Mutating a nanobody against a Rikenellaceae biotin-dependent enzyme

Target, a biotin-dependent enzyme from Rikenellaceae (possibly one domain of it): MSKKEELNPDYTTFIIDDTKYETIVPTKVSNRKAWERPNPNMITSFLPGTILELYVKEGDVVKAGDKLLLFEAMKMHTAITAPFDATVKAIKISTGDKVPKGELLIELK

Starting nanobody binder, numbered sequentially rather than by an antibody scheme: QVQLQESGGGLVQAGGSLRLSCAASGSIASHYVMTWYRQAPGKQREWVATMFSGGSTEYASSVEGRFTLSRDNAKNTVYLQMNSLKPEDTAVYYCNLEDMRNDYWGQGTQVTVSS

Here is the predicted structure of the unmutated complex.
């Protein structure tokens, strides 16, 4: 399921949902890194914020849509949910932690 | 299945106090968040206070310093101690319990603060 097609749906023919590029492909060879696909089992923070609550523990079986944790960013509380049916492999954070954007929070398997 | 029952509402003079209770029963999950909301006639429901499963609390700025959450884990009950009540606190107060899959709501308890 595409997460960010509202920005430019025609650009989604390859992996763009973890980054937004107005230049889908860099115009020059400069700082060329191998493009890394997002690992869908790696649940990361979408903004800097604070972990308010954990609804799961390692080993829990979850269904798509189940709440994994409660996150506070920009004065809003948002549940971060399981994107698909999975098992919680590892939890990398604790309640009260302040995390930057992109921090690994929970690994699924 | 969880059932929530609020109690402790009533009529009180400005400056007075009330203690609300939210008792949870049924199949209660090991991790859940308990939140009080309130709704005055003709207004949107507003967040009041939240107790997280580890015991930490957050309060809306309009009530911070006047309202205090506490919990009795043996009874699965969260209390909202409301001090220094103002007419603006008049509302139906609702308890919410949120776990991994569900949000549960009580029926509400009326708080009326006379000037």
């Amino acid at each position: 399921m595409s997460k960010k097609e509202e920005l430019n749906p025609d650009y989604t023919t390859f992996i763009i949902d973890d980054t937004k590029y107005e230049t889908i492909v860099p115009t020059k060879v400069s700082n060329r890194k191998a493009w890394e696909r997002p690992n869908p089992n790696m649940i990361t923070s979408f903004l800097p914020g604070t972990i308010l609550e954990l609804y799961v523990k390692e080993g829990d079986v979850v269904k798509a849509g189940d709440k994994l944790l409660l996150f506070e960013a920009m004065k809003m509380h948002t549940a971060i949910t399981a994107p698909f049916d999975a098992t919680v492999k590892a939890i990398k954070i604790s309640t009260g932690d302040k995390v930057p954007k992109g921090e690994l929070l929970i690994e699924l398997k | 299945q969880v059932q929530l029952q609020e109690s402790g509402g009533g009529l009180v003079q400005a400056g007075g106090s009330l203690r609300l209770s939210c008792a949870a029963s049924g199949s209660i999950a090991s991790h859940y968040v308990m939140t009080w909301y309130r709704q005055a006639p003709g207004k949107q429901r507003e967040w009041v206070a939240t107790m997280f499963s580890g015991g930490s609390t957050e309060y809306a700025s309009s009530v911070e310093g006047r309202f205090t959450l506490s919990r009795d884990n043996a009874k699965n009950t969260v209390y909202l101690q409301m001090n220094s009540l103002k007419p603006e606190d008049t509302a139906v107060y609702y308890c919410n319990l949120e776990d991994m899959r569900n949000d549960y709501w009580g029926q509400g308890t009326q708080v009326t603060v006379s000037s």

All structures and binding changes described here are computed predictions, not laboratory measurements.

1. What does V33P+D103N do to the starting binder? Result: The variant underperforms in silico. Originally, V33 in CDR1 rests against target E53 and Y55, while D103 in CDR3 grazes target K67. The variant cannot be placed reliably on the target. Proline may distort the backbone, and asparagine removes a charge near the lysine, but their effects cannot be separated.

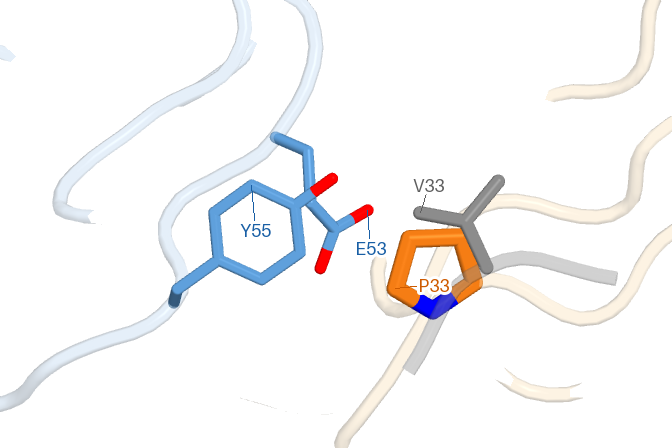
V33P beside target E53 and Y55, with the old side chain gray, the new one orange and target residues blue. In every panel, a dashed line is a polar contact in that particular model; some don't hold up in repeat predictions, and the text doesn't count them.

2. How does E98Q+D103E in CDR3 compare with the start? Result: It is predicted to bind far worse, with no dependable pose. In the starting binder, E98 lies against target K67 and forms a salt bridge with it. Glutamine cannot pair charges that way, a plausible cost, although lengthening binder D103 beside the same lysine may also contribute.

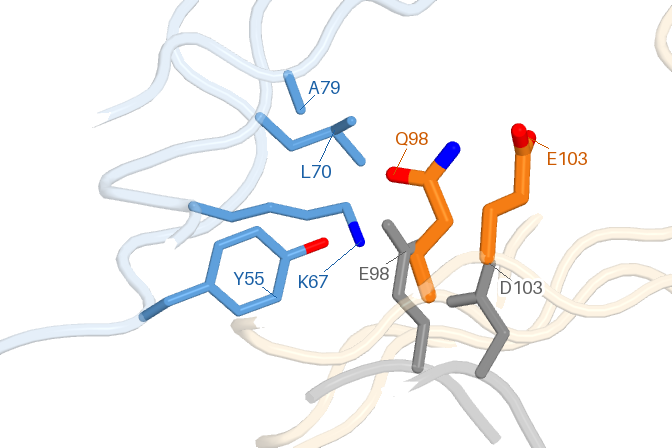
E98Q+D103E with target Y55, K67, L70 and A79.

3. What happens with Y32H+E58D? Result: This variant outperforms the start in silico and becomes the current lead. In CDR1, H32 only brushes target E53, as tyrosine did. In CDR2, D58 keeps the glutamate's hydrogen bond to target H77 and still sits near the like charge of target E72. The pose shifts, but these contacts do not explain the gain.

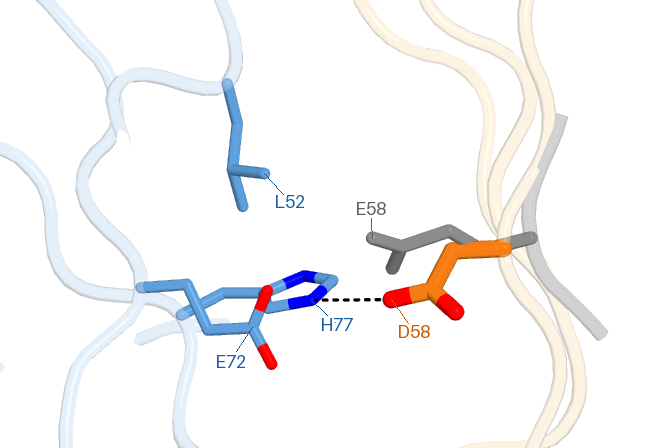
E58D with target L52, E72 and H77.

4. What is the effect of R101Y in CDR3? Result: Predicted binding is far worse than the current lead's. Binder R101 lies along target D66 and forms a salt bridge with it, whereas the tyrosine variant has no trustworthy pose. A neutral ring is probably a poor substitute for a flexible, positive side chain facing an aspartate.

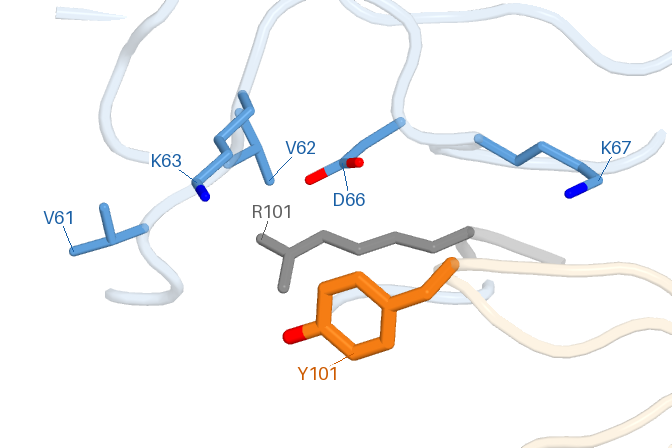
R101Y laid onto the earlier design's pose, with target V61, V62, K63, D66 and K67.

5. How does H31R+M100R fare? Result: It performs about like the current lead in silico and is not kept. In CDR1, R31 retains the histidine's contact with target Y55 and adds hydrogen bonds to the backbone of target L54 and V56. In CDR3, R100 preserves the methionine's packing on target V56 and D66 and its backbone-to-backbone hydrogen bond with K67. It also touches target V62, bonds to the V61 backbone and forms salt bridges with D60 and D66, while another hydrogen bond to K67 disappears. A richer set of contacts need not improve the prediction.

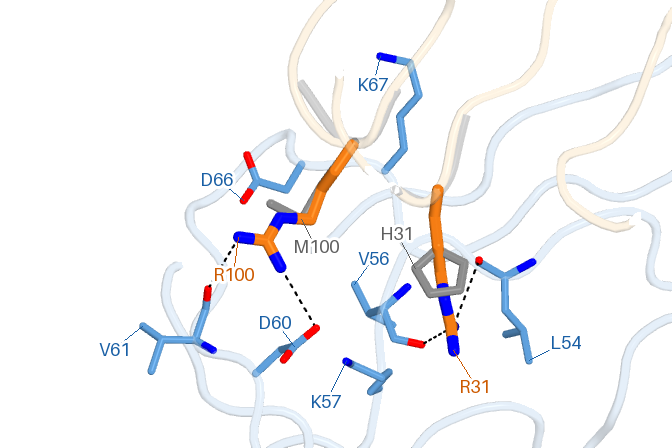
H31R+M100R with target L54, V56, K57, D60, V61, D66 and K67.

6. What comes of N102F in CDR3? Result: Predicted binding is essentially unchanged, and the current lead stays. Asparagine and phenylalanine both merely skim target K67, so the ring seems to find little to pack against. Neighboring binder R101 gains contact with target K63, though this also brings positive charges together.

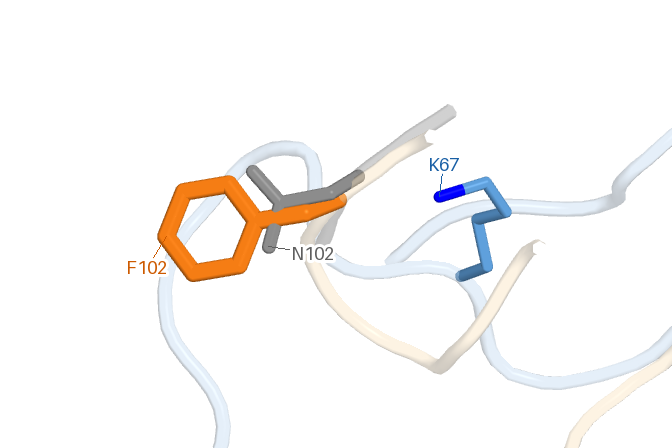
N102F with target K67.

7. What does E98M do in CDR3? Result: The variant is predicted to bind worse. In the current lead, E98 lies against target K67, though without the salt bridge seen at the start. Methionine keeps that contact and also reaches target L70. The extra hydrophobic contact apparently does not compensate for removing a negative charge beside the lysine.

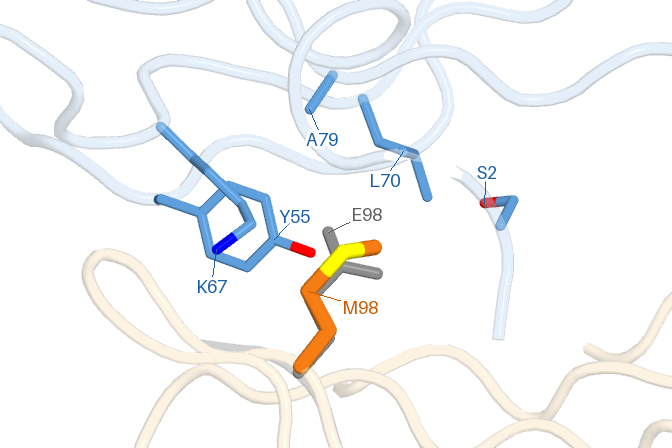
E98M with target S2, Y55, K67, L70 and A79.

8. How does M100L+R101Y compare with the current lead? Result: It underperforms in silico and adopts a different pose. Binder M100 had packed on target V56 and D66, with backbone hydrogen bonding to K67, but L100 lies against target K98 and V99 instead. Binder Y101 has no consistent partner in place of the arginine's salt bridge to target D66. Losing that anchor may let CDR3 settle elsewhere.

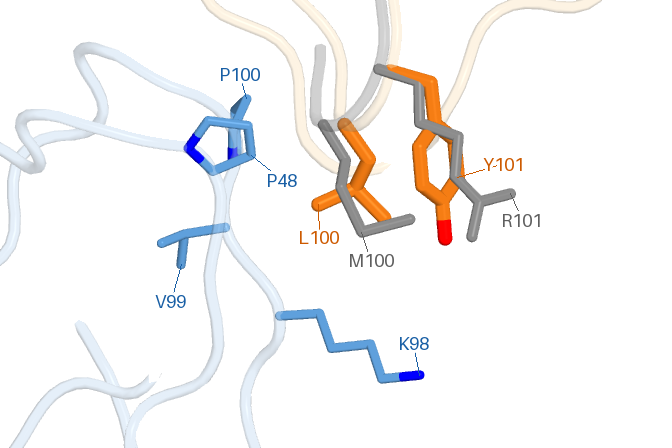
M100L+R101Y, with the old binder laid onto the new pose beside target P48, K98, V99 and P100.

9. What does H31R do by itself? Result: It is predicted to bind better and becomes the current lead. Like histidine, binder R31 rests on target Y55, but its longer side chain also donates a hydrogen bond to the backbone of target V56, a likely source of the gain. Since H31R+M100R made no headway, M100R appears to have offset this benefit.

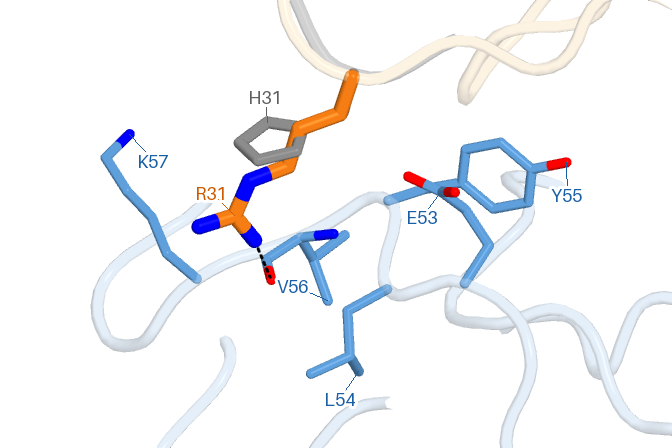
H31R with target E53, L54, Y55, V56 and K57.

10. What happens with T50I+F52I in CDR2? Result: The pair outperforms the current lead in silico and is carried forward. Binder T50 hardly reached target H77, whereas the larger, nonpolar I50 packs against it. Binder I52 sits on target L52 and E53, where phenylalanine sat on L52 and L70. Meanwhile, binder D58 loses its hydrogen bond to target H77, and binder D103 loses a salt bridge to target K67. Better aliphatic packing may outweigh those losses, though neither mutation can be credited alone.

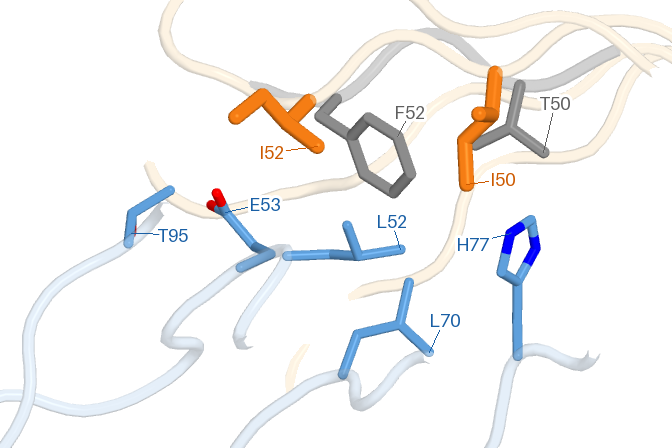
T50I+F52I with target L52, E53, L70, H77 and T95.

11. What is the effect of I52Y? Result: The variant is predicted to bind far worse. Binder Y52 still meets target L52 but gives up the isoleucine's contact with target E53, and binder V33 comes away from target L70. The bulky ring and its hydroxyl may fit this spot poorly and disturb nearby packing.

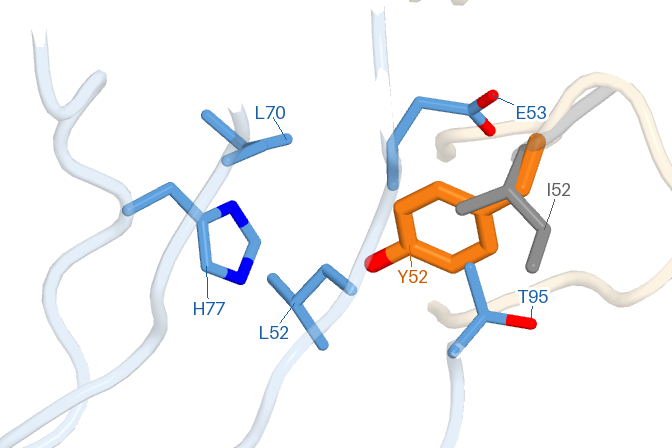
I52Y with target L52, E53, L70, H77 and T95.

12. How does D99K+R101N fare in CDR3? Result: In silico, it underperforms the current lead by a wide margin. Binder residue 99 hydrogen-bonds to target K67 through its backbone, and that bond survives the charge reversal. Binder N101, however, scarcely reaches target D66, and the salt bridge is gone. That loss fits the R101Y outcome, although a new lysine near target K67 could also hurt.

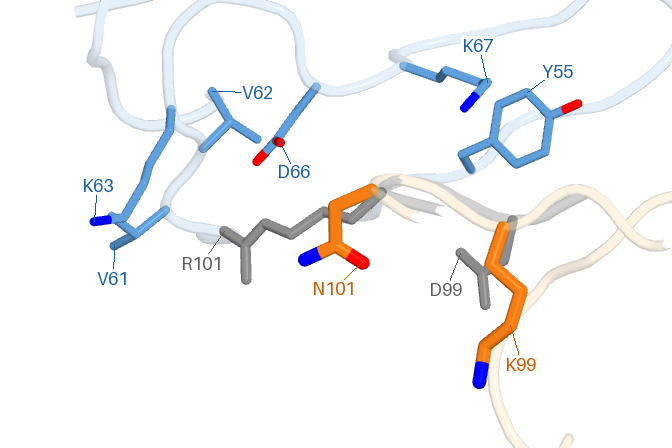
D99K+R101N with target Y55, V61, V62, K63, D66 and K67.

13. What comes of S53A in CDR2? Result: Predicted binding is far worse. The binder's serine hydrogen-bonds to target E53, while alanine, lacking the hydroxyl, only grazes it. Binder I52 also loses its packing on target L52 and E53, and binder R31 its bond to the target V56 backbone, though binder M100 gains contact with target Y55. The hydroxyl seems to help position both CDR1 and CDR2.

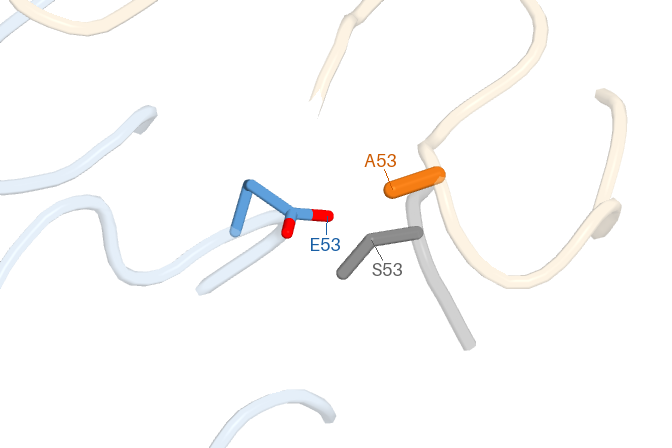
S53A with target E53.

14. What does R101Y do in the current lead, which now carries R31, I50 and I52? Result: It underperforms heavily in silico. Binder Y101 lies against target D66 but cannot form the salt bridge. Binder R31 loses its bond to the target V56 backbone, and binder I52 its contact with target E53. Binder M100 now touches target Y55 and binder D103 pairs with target K67, without rescuing the variant. Position 101 appears to need charge as well as contact.

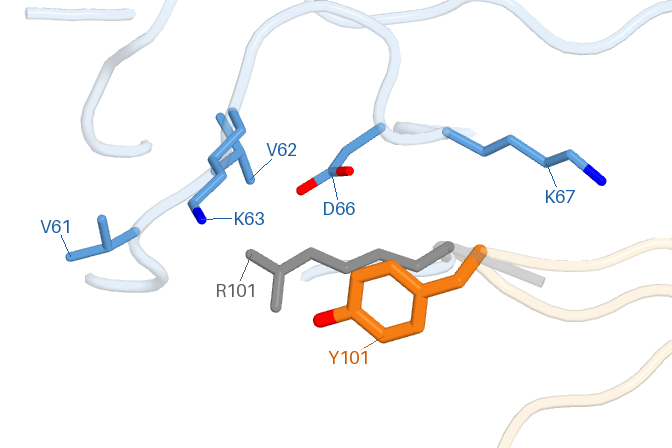
R101Y with target V61, V62, K63, D66 and K67.

15. How does I52Y+M100D compare? Result: It is predicted to bind far worse than the current lead, and no reliable pose emerges. Binder I52 had packed on target L52 and E53, and binder M100 on target V56 and D66. I52Y is already very costly alone, so the aspartate's share is unknown, though it could be repelled by target D66.

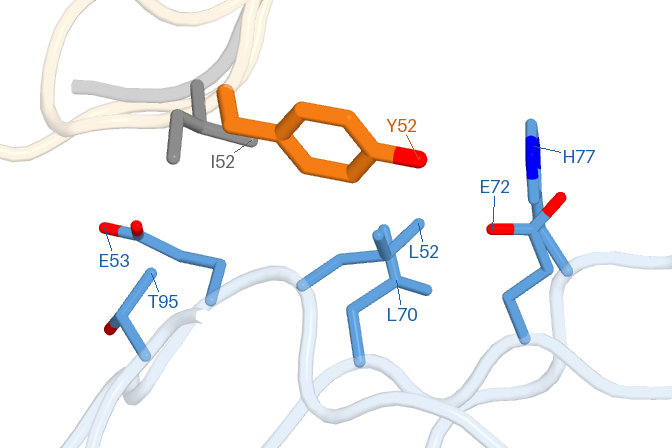
I52Y laid onto the earlier design's pose, with target L52, E53, L70, E72, H77 and T95.

16. What happens with R31H+H32N in CDR1? Result: This variant underperforms in silico. Binder R31 had rested on target Y55 and K57 and bonded to the V56 backbone. H31 instead hydrogen-bonds to target E53 and the L54 backbone, and binder I52 loses contact with E53. Binder residue 32 only brushes target E53 and Y55 in either form. Given the earlier gain from H31R, losing arginine is the likelier cause.

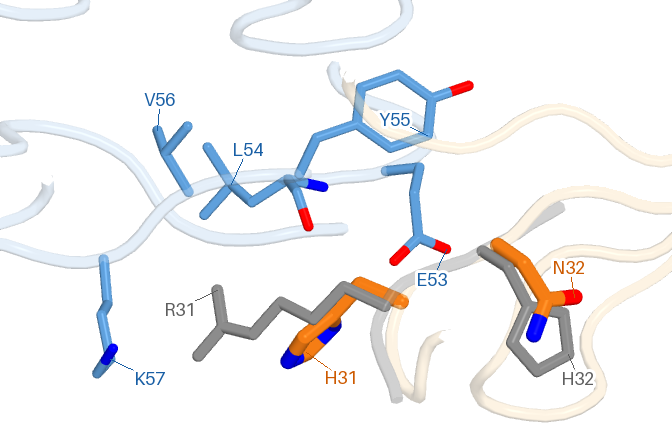
R31H+H32N with target E53, L54, Y55, V56 and K57.

17. What is the effect of I52F+R101S? Result: The pair is predicted to bind worse than the current lead. Like tyrosine, binder F52 touches target L52 but not E53, and binder V33 loses contact with target L70. Binder S101 replaces the arginine's packing and salt bridge at target D66 with a hydrogen bond. Either mutation could account for the decline.

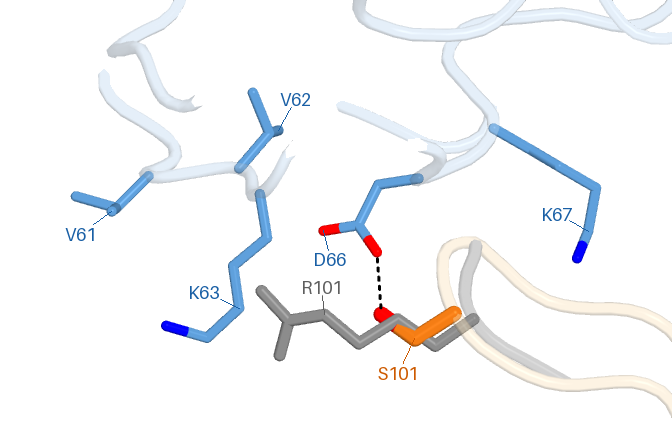
R101S with target V61, V62, K63, D66 and K67.

The best design overall is variant 10, which carries H31R+Y32H+T50I+F52I+E58D. Its interface is modelled with confidence, and it is predicted to bind far better than the start.

Final nanobody: QVQLQESGGGLVQAGGSLRLSCAASGSIASRHVMTWYRQAPGKQREWVAIMISGGSTDYASSVEGRFTLSRDNAKNTVYLQMNSLKPEDTAVYYCNLEDMRNDYWGQGTQVTVSS

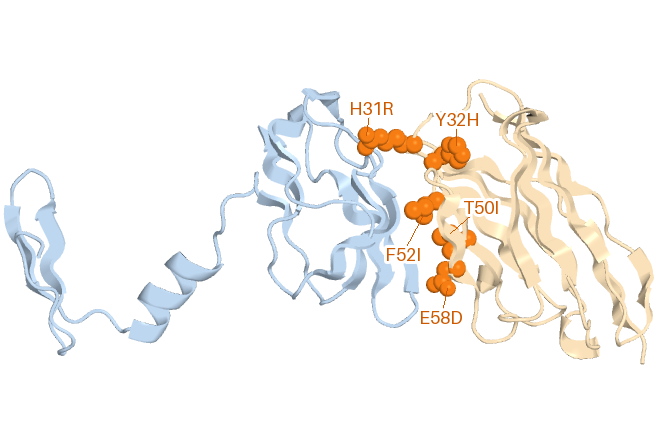
The whole final complex, with the target pale blue, the binder pale orange and side chains that differ from the start as orange spheres.

What does this target want from a binder? Around target L52 to K57, the predictions favor a long hydrogen-bond donor at binder position 31, with arginine lying on Y55 and reaching the V56 backbone. They also favor serine at binder position 53, whose hydroxyl bonds to target E53. Binder V33 packs on target E53, Y55 and L70. Isoleucines at binder positions 50 and 52 are favored as a pair, with I50 joining framework W47 against target H77, and I52 covering target L52 and E53.

At target D66 and K67, the predictions favor complementary charges in CDR3: binder R101 for D66 and binder E98 for K67. Between them, binder D99 and M100 hydrogen-bond to K67 through their backbones, and the methionine packs on target V56 and D66. Binder position 102 makes little contact and tolerates phenylalanine.

The predictions argue against tyrosine at binder position 52, alanine at 53 and neutral replacements for E98 or R101. Proline at 33, lysine at 99 and leucine or aspartate at 100 also call for caution, though each was tried only alongside another mutation.